A binder at this site has to grip a surface that offers little exposed hydrocarbon. The target, bacterial 6-carboxy-5,6,7,8-tetrahydropterin synthase, presents strands rich in serine and histidine, bordered by several charged residues, and such polar groups are already well served by water. A 68-residue helical minibinder was varied against it, with each round of swaps compared with the incumbent, the best design so far. All structures and outcomes here were predicted by computer, and binding was never measured.

Target sequence: MGYIIRVNSKISSSHYLRGYSGKCDRAHGHNFFVEMEIEGGELDKIGILIDFRDAKRILNEFLDKLDHTVLNETEYFKDLNPTAENIAMIIYENTADEVSDISGGKAKVSAIKVWETDENCAEYRP

Starting binder: QSPEERERLEKYFRFIRFQYEALFKEGYSYEDGEEQERLYFEFVREALESMSPEQREEFLRFLRELAQ

Here is the predicted structure of the unmutated complex.
């Protein structure tokens, strides 16, 4: 049995998808809603798995690199289509180590969810 | 302004230009067009709110040039 916490954020970005001939859908803007799920089995001496402010800071420091950008033009998506699935995976890969480090290995990112719309969500679980 | 602040500003301009061109030059389906128009103006508002007075003047000039 263990504990799960979630922190949420948002980016406003645009993207397009690359095709065989380099043809792409035209750029579409979205407010991407992001949820980071962190889990662990051991609390610290004051009963915290990880401070919500630390978790949110870690998430937002990375998301600031994506916010108000054309995702395809960032270093993260120059060779990777910025689908909601890939955005979730990239957020995980750029935040998970720091979450583990700051918690002394007691907490880990267990999932990243990305909503491209209110109704459609992609989730990456390592 | 620092090189990092200048680079962020240029990314904002490029982001806004892409939305503007997709919306007003290429066009979307009717339903997509309404959503993309709403988002475009929201993004412009958010950009202006994050900028210094000098950056706002430059951005407004940029917006006027887009609309020509």

Residues below belong to the binder unless marked as the target's.

## Round 1: positions 39 and 42

Leu39Thr + Glu42Ser left the modelled interaction about as strong as before. In helix 2, Leu39 had only grazed the target, whereas threonine settled against target Gly29 and His30. Serine preserved the hydrogen bond from position 42 to target Asn31. Elsewhere contacts were both made and broken, and the starting design remained the incumbent.

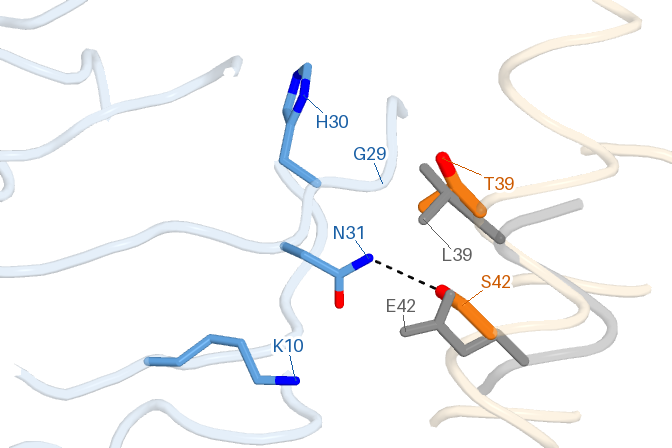
Leu39Thr + Glu42Ser, with old side chains in gray, new ones in orange, and target Lys10, Gly29, His30 and Asn31 in blue. These views use one predicted model apiece and draw its polar contacts as dashes; the text counts only contacts that most of the models share.

## Round 2: positions 24 and 43

Phe24Leu + Phe43Lys underperformed badly in silico, and the binder could not be placed reliably. Phe24 had made no lasting contact, but Phe43 had rested on target Ser12 and Gly29. Replacing that ring with a flexible, charged chain was the likelier cause.

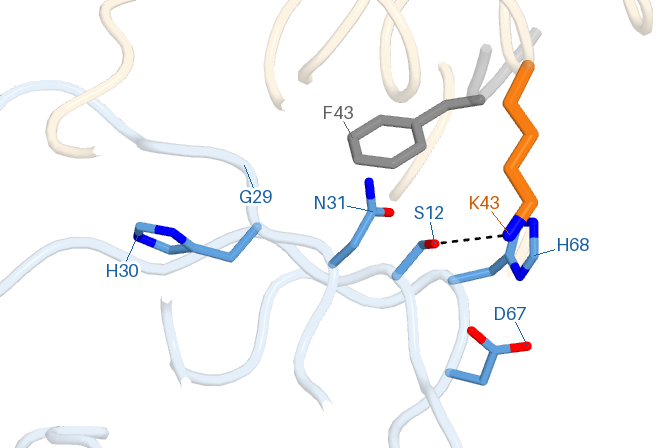
Phe43Lys near target Ser12, Gly29, Asn31 and His68.

## Round 3: positions 12 and 15

With Tyr12Asn + Phe15His, the modelled interaction got weaker and its geometry became uncertain. Both original helix 1 rings had touched target His68, and Phe15 had also covered target Ser12, Ser13, Ser14 and Thr69. Smaller, more polar replacements probably gained less from being buried there.

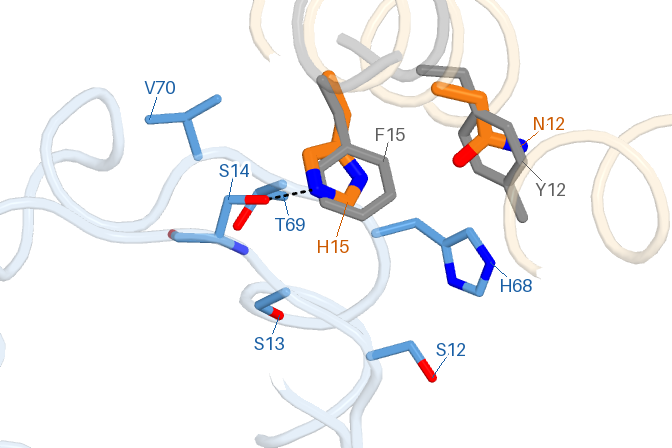
Tyr12Asn + Phe15His beside target Ser12 to Ser14 and His68 to Val70.

## Round 4: positions 8 and 43

Arg8Tyr + Phe43Tyr performed on a par with the incumbent in silico and was not kept. Position 8 stayed at the fringe of the interface. Tyr43 still lay against target Ser12 and exchanged packing on target Gly29 for a hydrogen bond to target Asn31, suggesting room for a ring with a polar group.

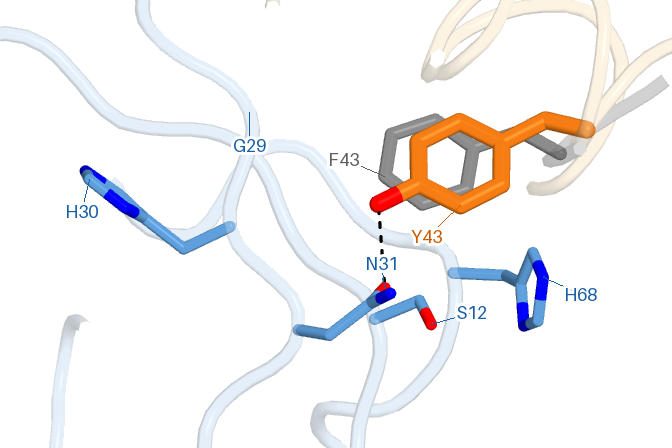
Phe43Tyr with target Ser12, Gly29 and Asn31.

## Round 5: positions 19 and 24

Gln19Thr + Phe24Tyr made no appreciable difference in silico. Gln19 had brushed target Ser14 and Ala27 to Gly29, while threonine brushed only the serine. Neither ring at position 24 engaged the target steadily, so little seemed to be at stake, and the incumbent stayed.

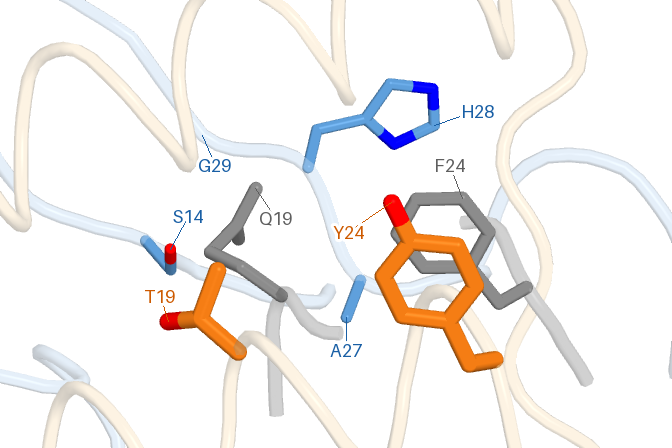
Gln19Thr + Phe24Tyr with target Ser14, Ala27, His28 and Gly29.

## Round 6: positions 30 and 42

Tyr30Asn + Glu42Gln outperformed the starting design in silico and became the incumbent. Loop position 30 had no stable contact before or after, and glutamine hydrogen-bonded to target Asn31 just as glutamate had. A neutral amide may be cheaper to remove from water than a carboxylate, but the contacts did not explain the gain.

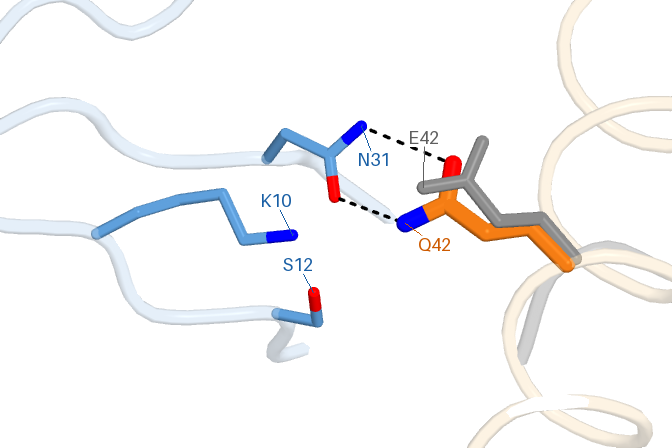
Glu42Gln near target Lys10, Ser12 and Asn31.

## Round 7: positions 31 and 43

The modelled interaction got stronger with Glu31Gly + Phe43Trp, and both swaps were kept. Position 31 held no steady contact in either form. Trp43 retained the packing on target Ser12 and Gly29, extended it to target His30, and hydrogen-bonded to target Ser12 and Asn31. The broader ring, with its NH donor, plausibly outweighed losses such as the salt bridge from Glu46 to target Lys10, although it was not tested alone.

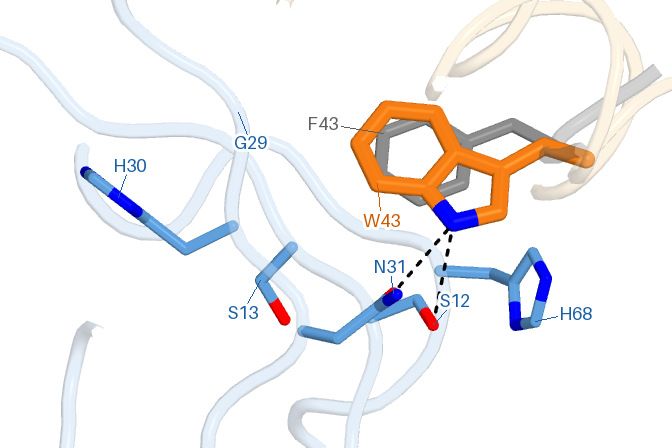
Phe43Trp among target Ser12, Gly29, His30 and Asn31.

## Round 8: positions 19 and 47

Gln19Asn + Ala47Leu outperformed the incumbent in silico and replaced it. Gln19 had by now formed a hydrogen bond to target Ser14, which the shorter asparagine maintained. Leucine reached from helix 2 to target His68, where alanine had made no regular contact. Either the added packing or a less flexible amide could have helped.

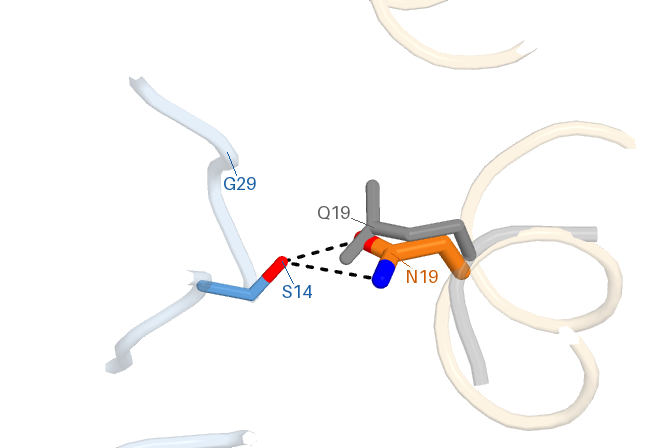
Gln19Asn beside target Ser14 and Gly29.

## Round 9: positions 28 and 43

Tyr28Glu + Trp43Gln weakened the modelled interaction. From the loop, Tyr28 had leaned on target Arg26 and His28 and hydrogen-bonded to the backbone of target Ala27; glutamate did none of this. Gln43 still bonded to target Ser12 and now touched target His68, but gave up the other tryptophan contacts. Polar chains apparently could not stand in for the two rings.

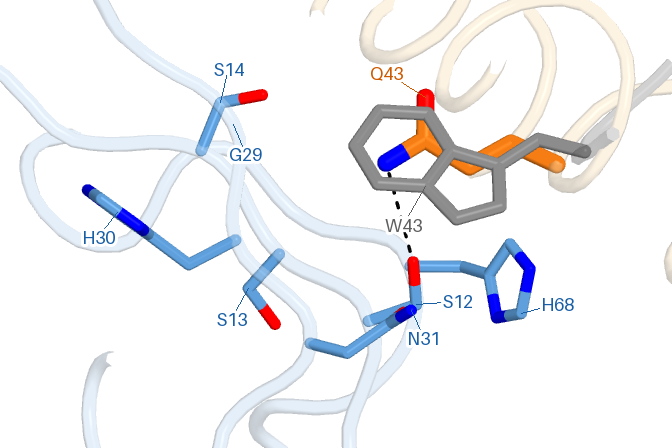
Trp43Gln with target Ser12, Gly29, Asn31 and His68.

## Round 10: positions 52 and 55

After Ser52Asn + Gln55Glu, the modelled interaction was stronger, and this variant became the incumbent. Neither loop position 52 nor position 55 in helix 3 contacted the target consistently, before or after. The backbone of Ala22 gained a hydrogen bond to target Arg26, but how the swaps might have caused this was unclear.

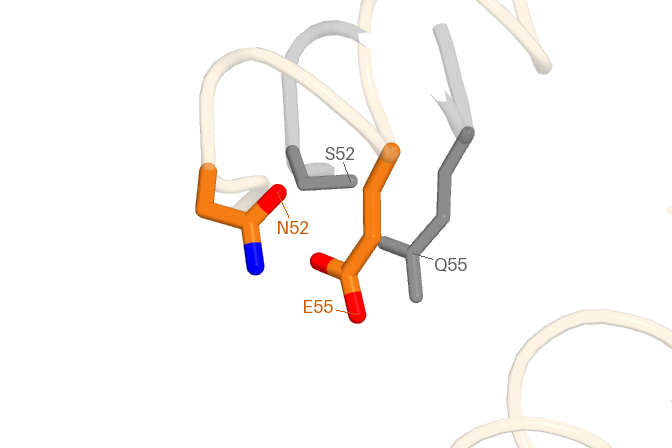
Ser52Asn + Gln55Glu, with no target residue near enough to draw.

## Round 11: positions 11 and 15

Lys11Arg + Phe15Val underperformed by a wide margin in silico, leaving no dependable pose. Lys11 had hydrogen-bonded to the backbone of target Asp64 and Asp67, and both original residues had lain against target His68 and Thr69. Valine probably lacked the ring's reach, and arginine may have fitted those backbone groups poorly.

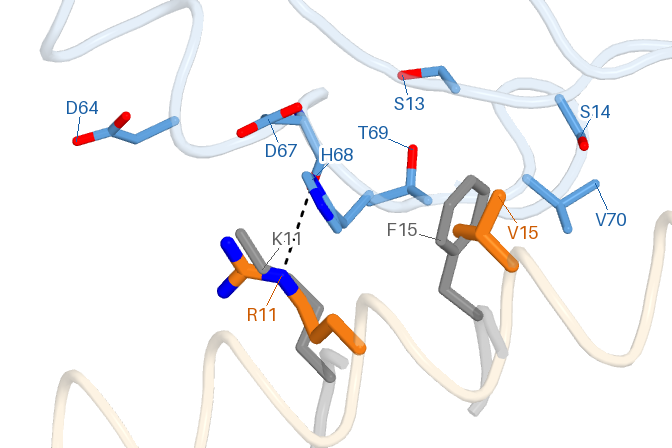
Lys11Arg + Phe15Val near target Ser13, Asp64, Asp67, His68 and Thr69.

## Round 12: positions 26 and 32

Glu26Ile + Asp32Pro made the modelled interaction much weaker, with no trustworthy placement. Glu26 had formed a salt bridge with target Arg26, while Asp32 had touched and hydrogen-bonded to target His28. Neither new side chain could supply those polar bonds, and proline may also have disturbed helix 2.

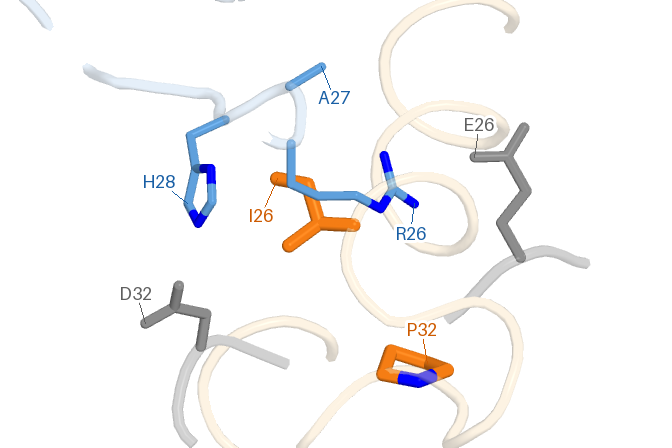
Glu26Ile + Asp32Pro overlaid on the incumbent's pose, with target Arg26, Ala27 and His28.

## Round 13: positions 36 and 43

In silico, Gln36Leu + Trp43Thr greatly underperformed. Gln36 had rested on target His28 and hydrogen-bonded to the backbone of target Gly29, whereas leucine merely skimmed them. Thr43 contacted target His68 instead of target Ser12, Gly29 and Asn31. Helix 2 thus seemed to lose two holds on the strands at once.

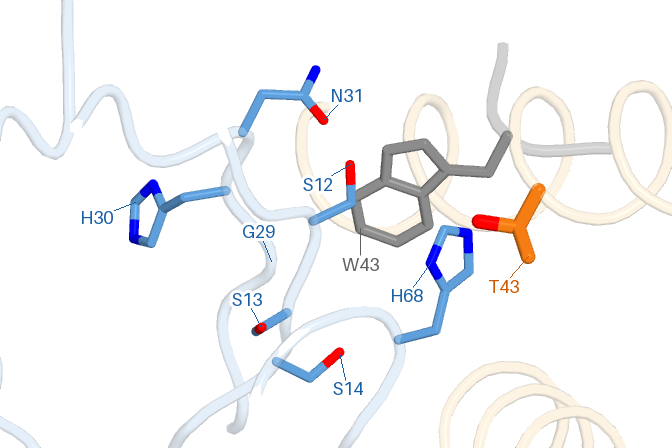
Trp43Thr among target Ser12, Gly29, Asn31 and His68.

## Round 14: positions 26 and 43

Glu26Tyr + Trp43Lys gave a far weaker modelled interaction and no settled pose. The swaps removed both the charge that paired with target Arg26 and the ring that covered target Ser12 and Gly29. This echoed round 2, though Lys43 came with a second swap each time.

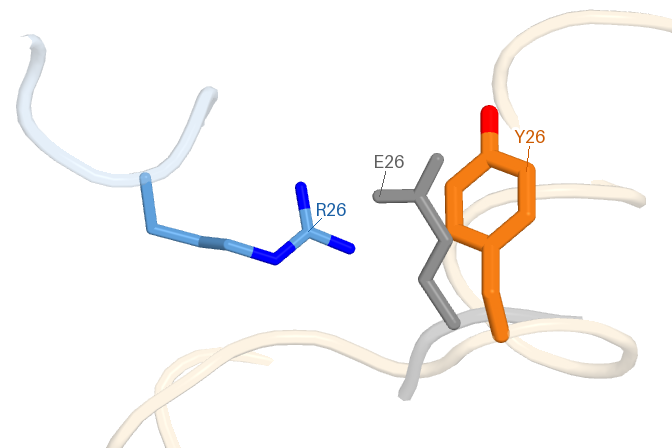
Glu26Tyr superimposed on the incumbent's pose, beside target Arg26.

## Round 15: positions 19 and 64

Asn19Leu + Arg64Glu underperformed heavily in silico. Leucine could not keep the hydrogen bond to target Ser14, and the backbone bonds from Ala22 and Gly27 to target Arg26 also disappeared. Position 64 in helix 3 had no lasting target contact, which pointed toward position 19, although the charge reversal may have acted indirectly.

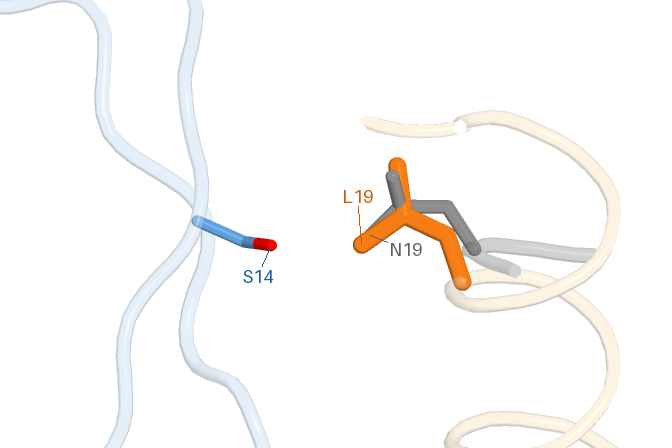
Asn19Leu next to target Ser14.

## Round 16: positions 12 and 36

With Tyr12Asn + Gln36Ser, the modelled interaction weakened sharply. Asn12 still met target His68, but Ser36 hardly reached target His28 and lost the bond to the backbone of target Gly29. Three polar links to target Arg26 went too. Together with round 13, this suggested that position 36 needed both length and a polar tip.

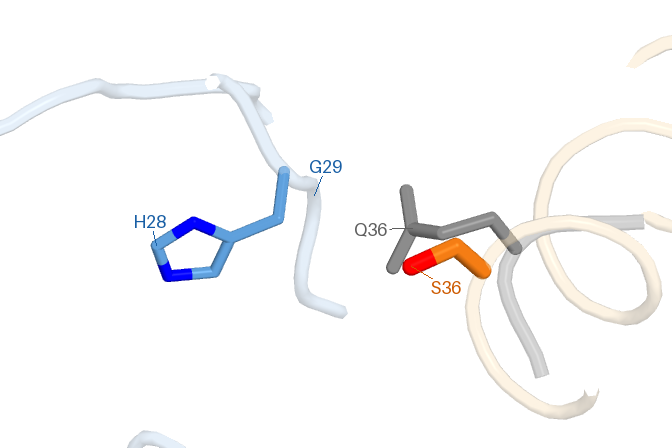
Gln36Ser beside target His28 and Gly29.

## Round 17: positions 15 and 42

Phe15Ala + Gln42Leu severely underperformed in silico, and no convincing pose emerged. Alanine removed the ring that had covered target Ser13, His68 and Thr69, while leucine removed the amide partner of target Asn31. Either loss could have been responsible.

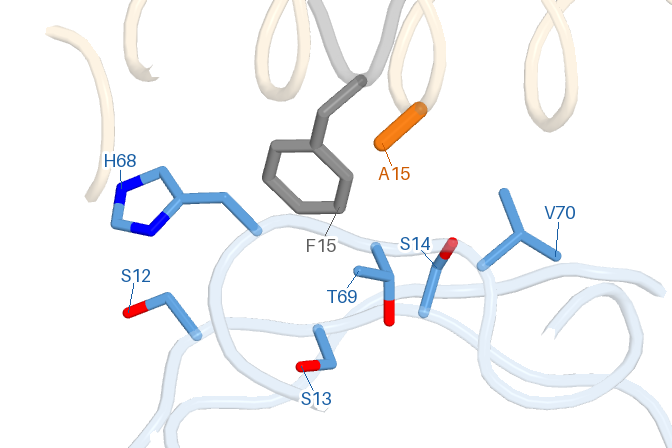
Phe15Ala with target Ser13, His68 and Thr69.

## Round 18: positions 18 and 42

Phe18Val + Gln42Glu produced a weaker modelled interaction. Phe18 in helix 1 had spanned target Ser14, Ala27 and Val70, of which valine reached only the last. Glu42 kept the bond to target Asn31 but reversed one swap from round 6. A salt bridge from Arg14 to target Glu73 returned, evidently without compensating.

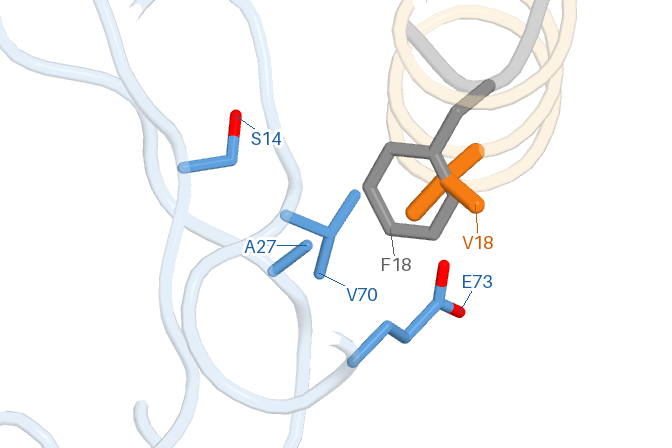
Phe18Val near target Ser14, Ala27, Val70 and Glu73.

## Round 19: positions 19 and 28

Asn19Asp + Tyr28Asp underperformed markedly in silico, and the binder's position became uncertain. Asn19 had bonded to target Ser14, and Tyr28 had engaged target Arg26 to His28. Burying new charges while losing a ring was probably costly. As in round 9, an acid at position 28 brought no evident benefit despite the nearby arginine.

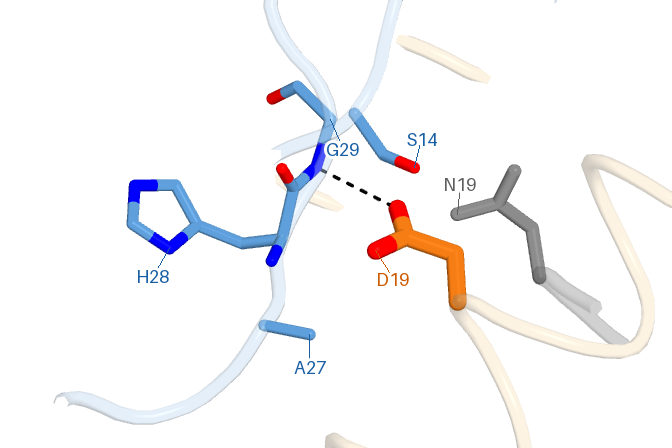
Asn19Asp with target Ser14, Ala27, His28 and Gly29.

## The resulting design

The incumbent from round 10 was the best overall. It far outperformed the start in silico and had a confidently predicted interface. It carried Gln19Asn + Tyr30Asn + Glu31Gly + Glu42Gln + Phe43Trp + Ala47Leu + Ser52Asn + Gln55Glu.

Final binder: QSPEERERLEKYFRFIRFNYEALFKEGYSNGDGEEQERLYFQWVRELLESMNPEEREEFLRFLRELAQ

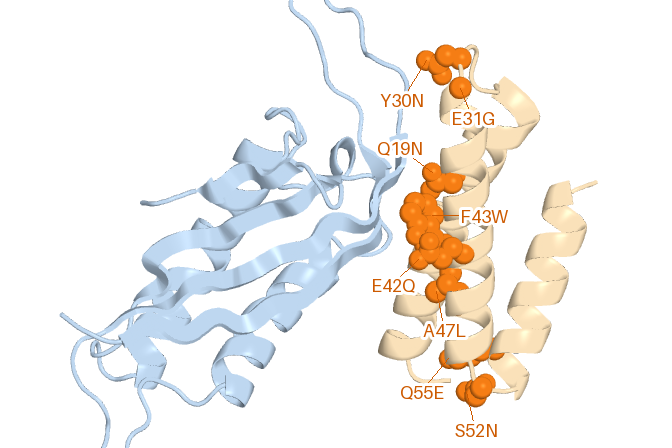
The final complex, with the target in pale blue, the binder in pale orange and side chains that differ from the start as orange spheres.

## What the target wants

The predictions favored broad rings laid over this polar surface, with hydrogen bonds around them. Because swaps came in pairs, each position's role remained an inference. In helix 1, the favored design placed Phe15 against target Ser13, His68 and Thr69, and Phe18 across target Ser14, Ala27 and Val70. Lys11 bonded to target backbone, and a short amide at 19 met target Ser14. An acid at 26 and a tyrosine at 28 held target Arg26.

In helix 2, the predictions favored aspartate at 32 for target His28, and glutamines at 36 and 42 for target Gly29 and Asn31 respectively. They also favored an aromatic residue at 43, preferably tryptophan, and leucine at 47 against target His68. They disfavored variants that shrank the rings at 15 or 18, put an acid at 28, gave up the ring at 43, or replaced the polar groups at 19, 26, 32, 36 or 42 with hydrocarbon.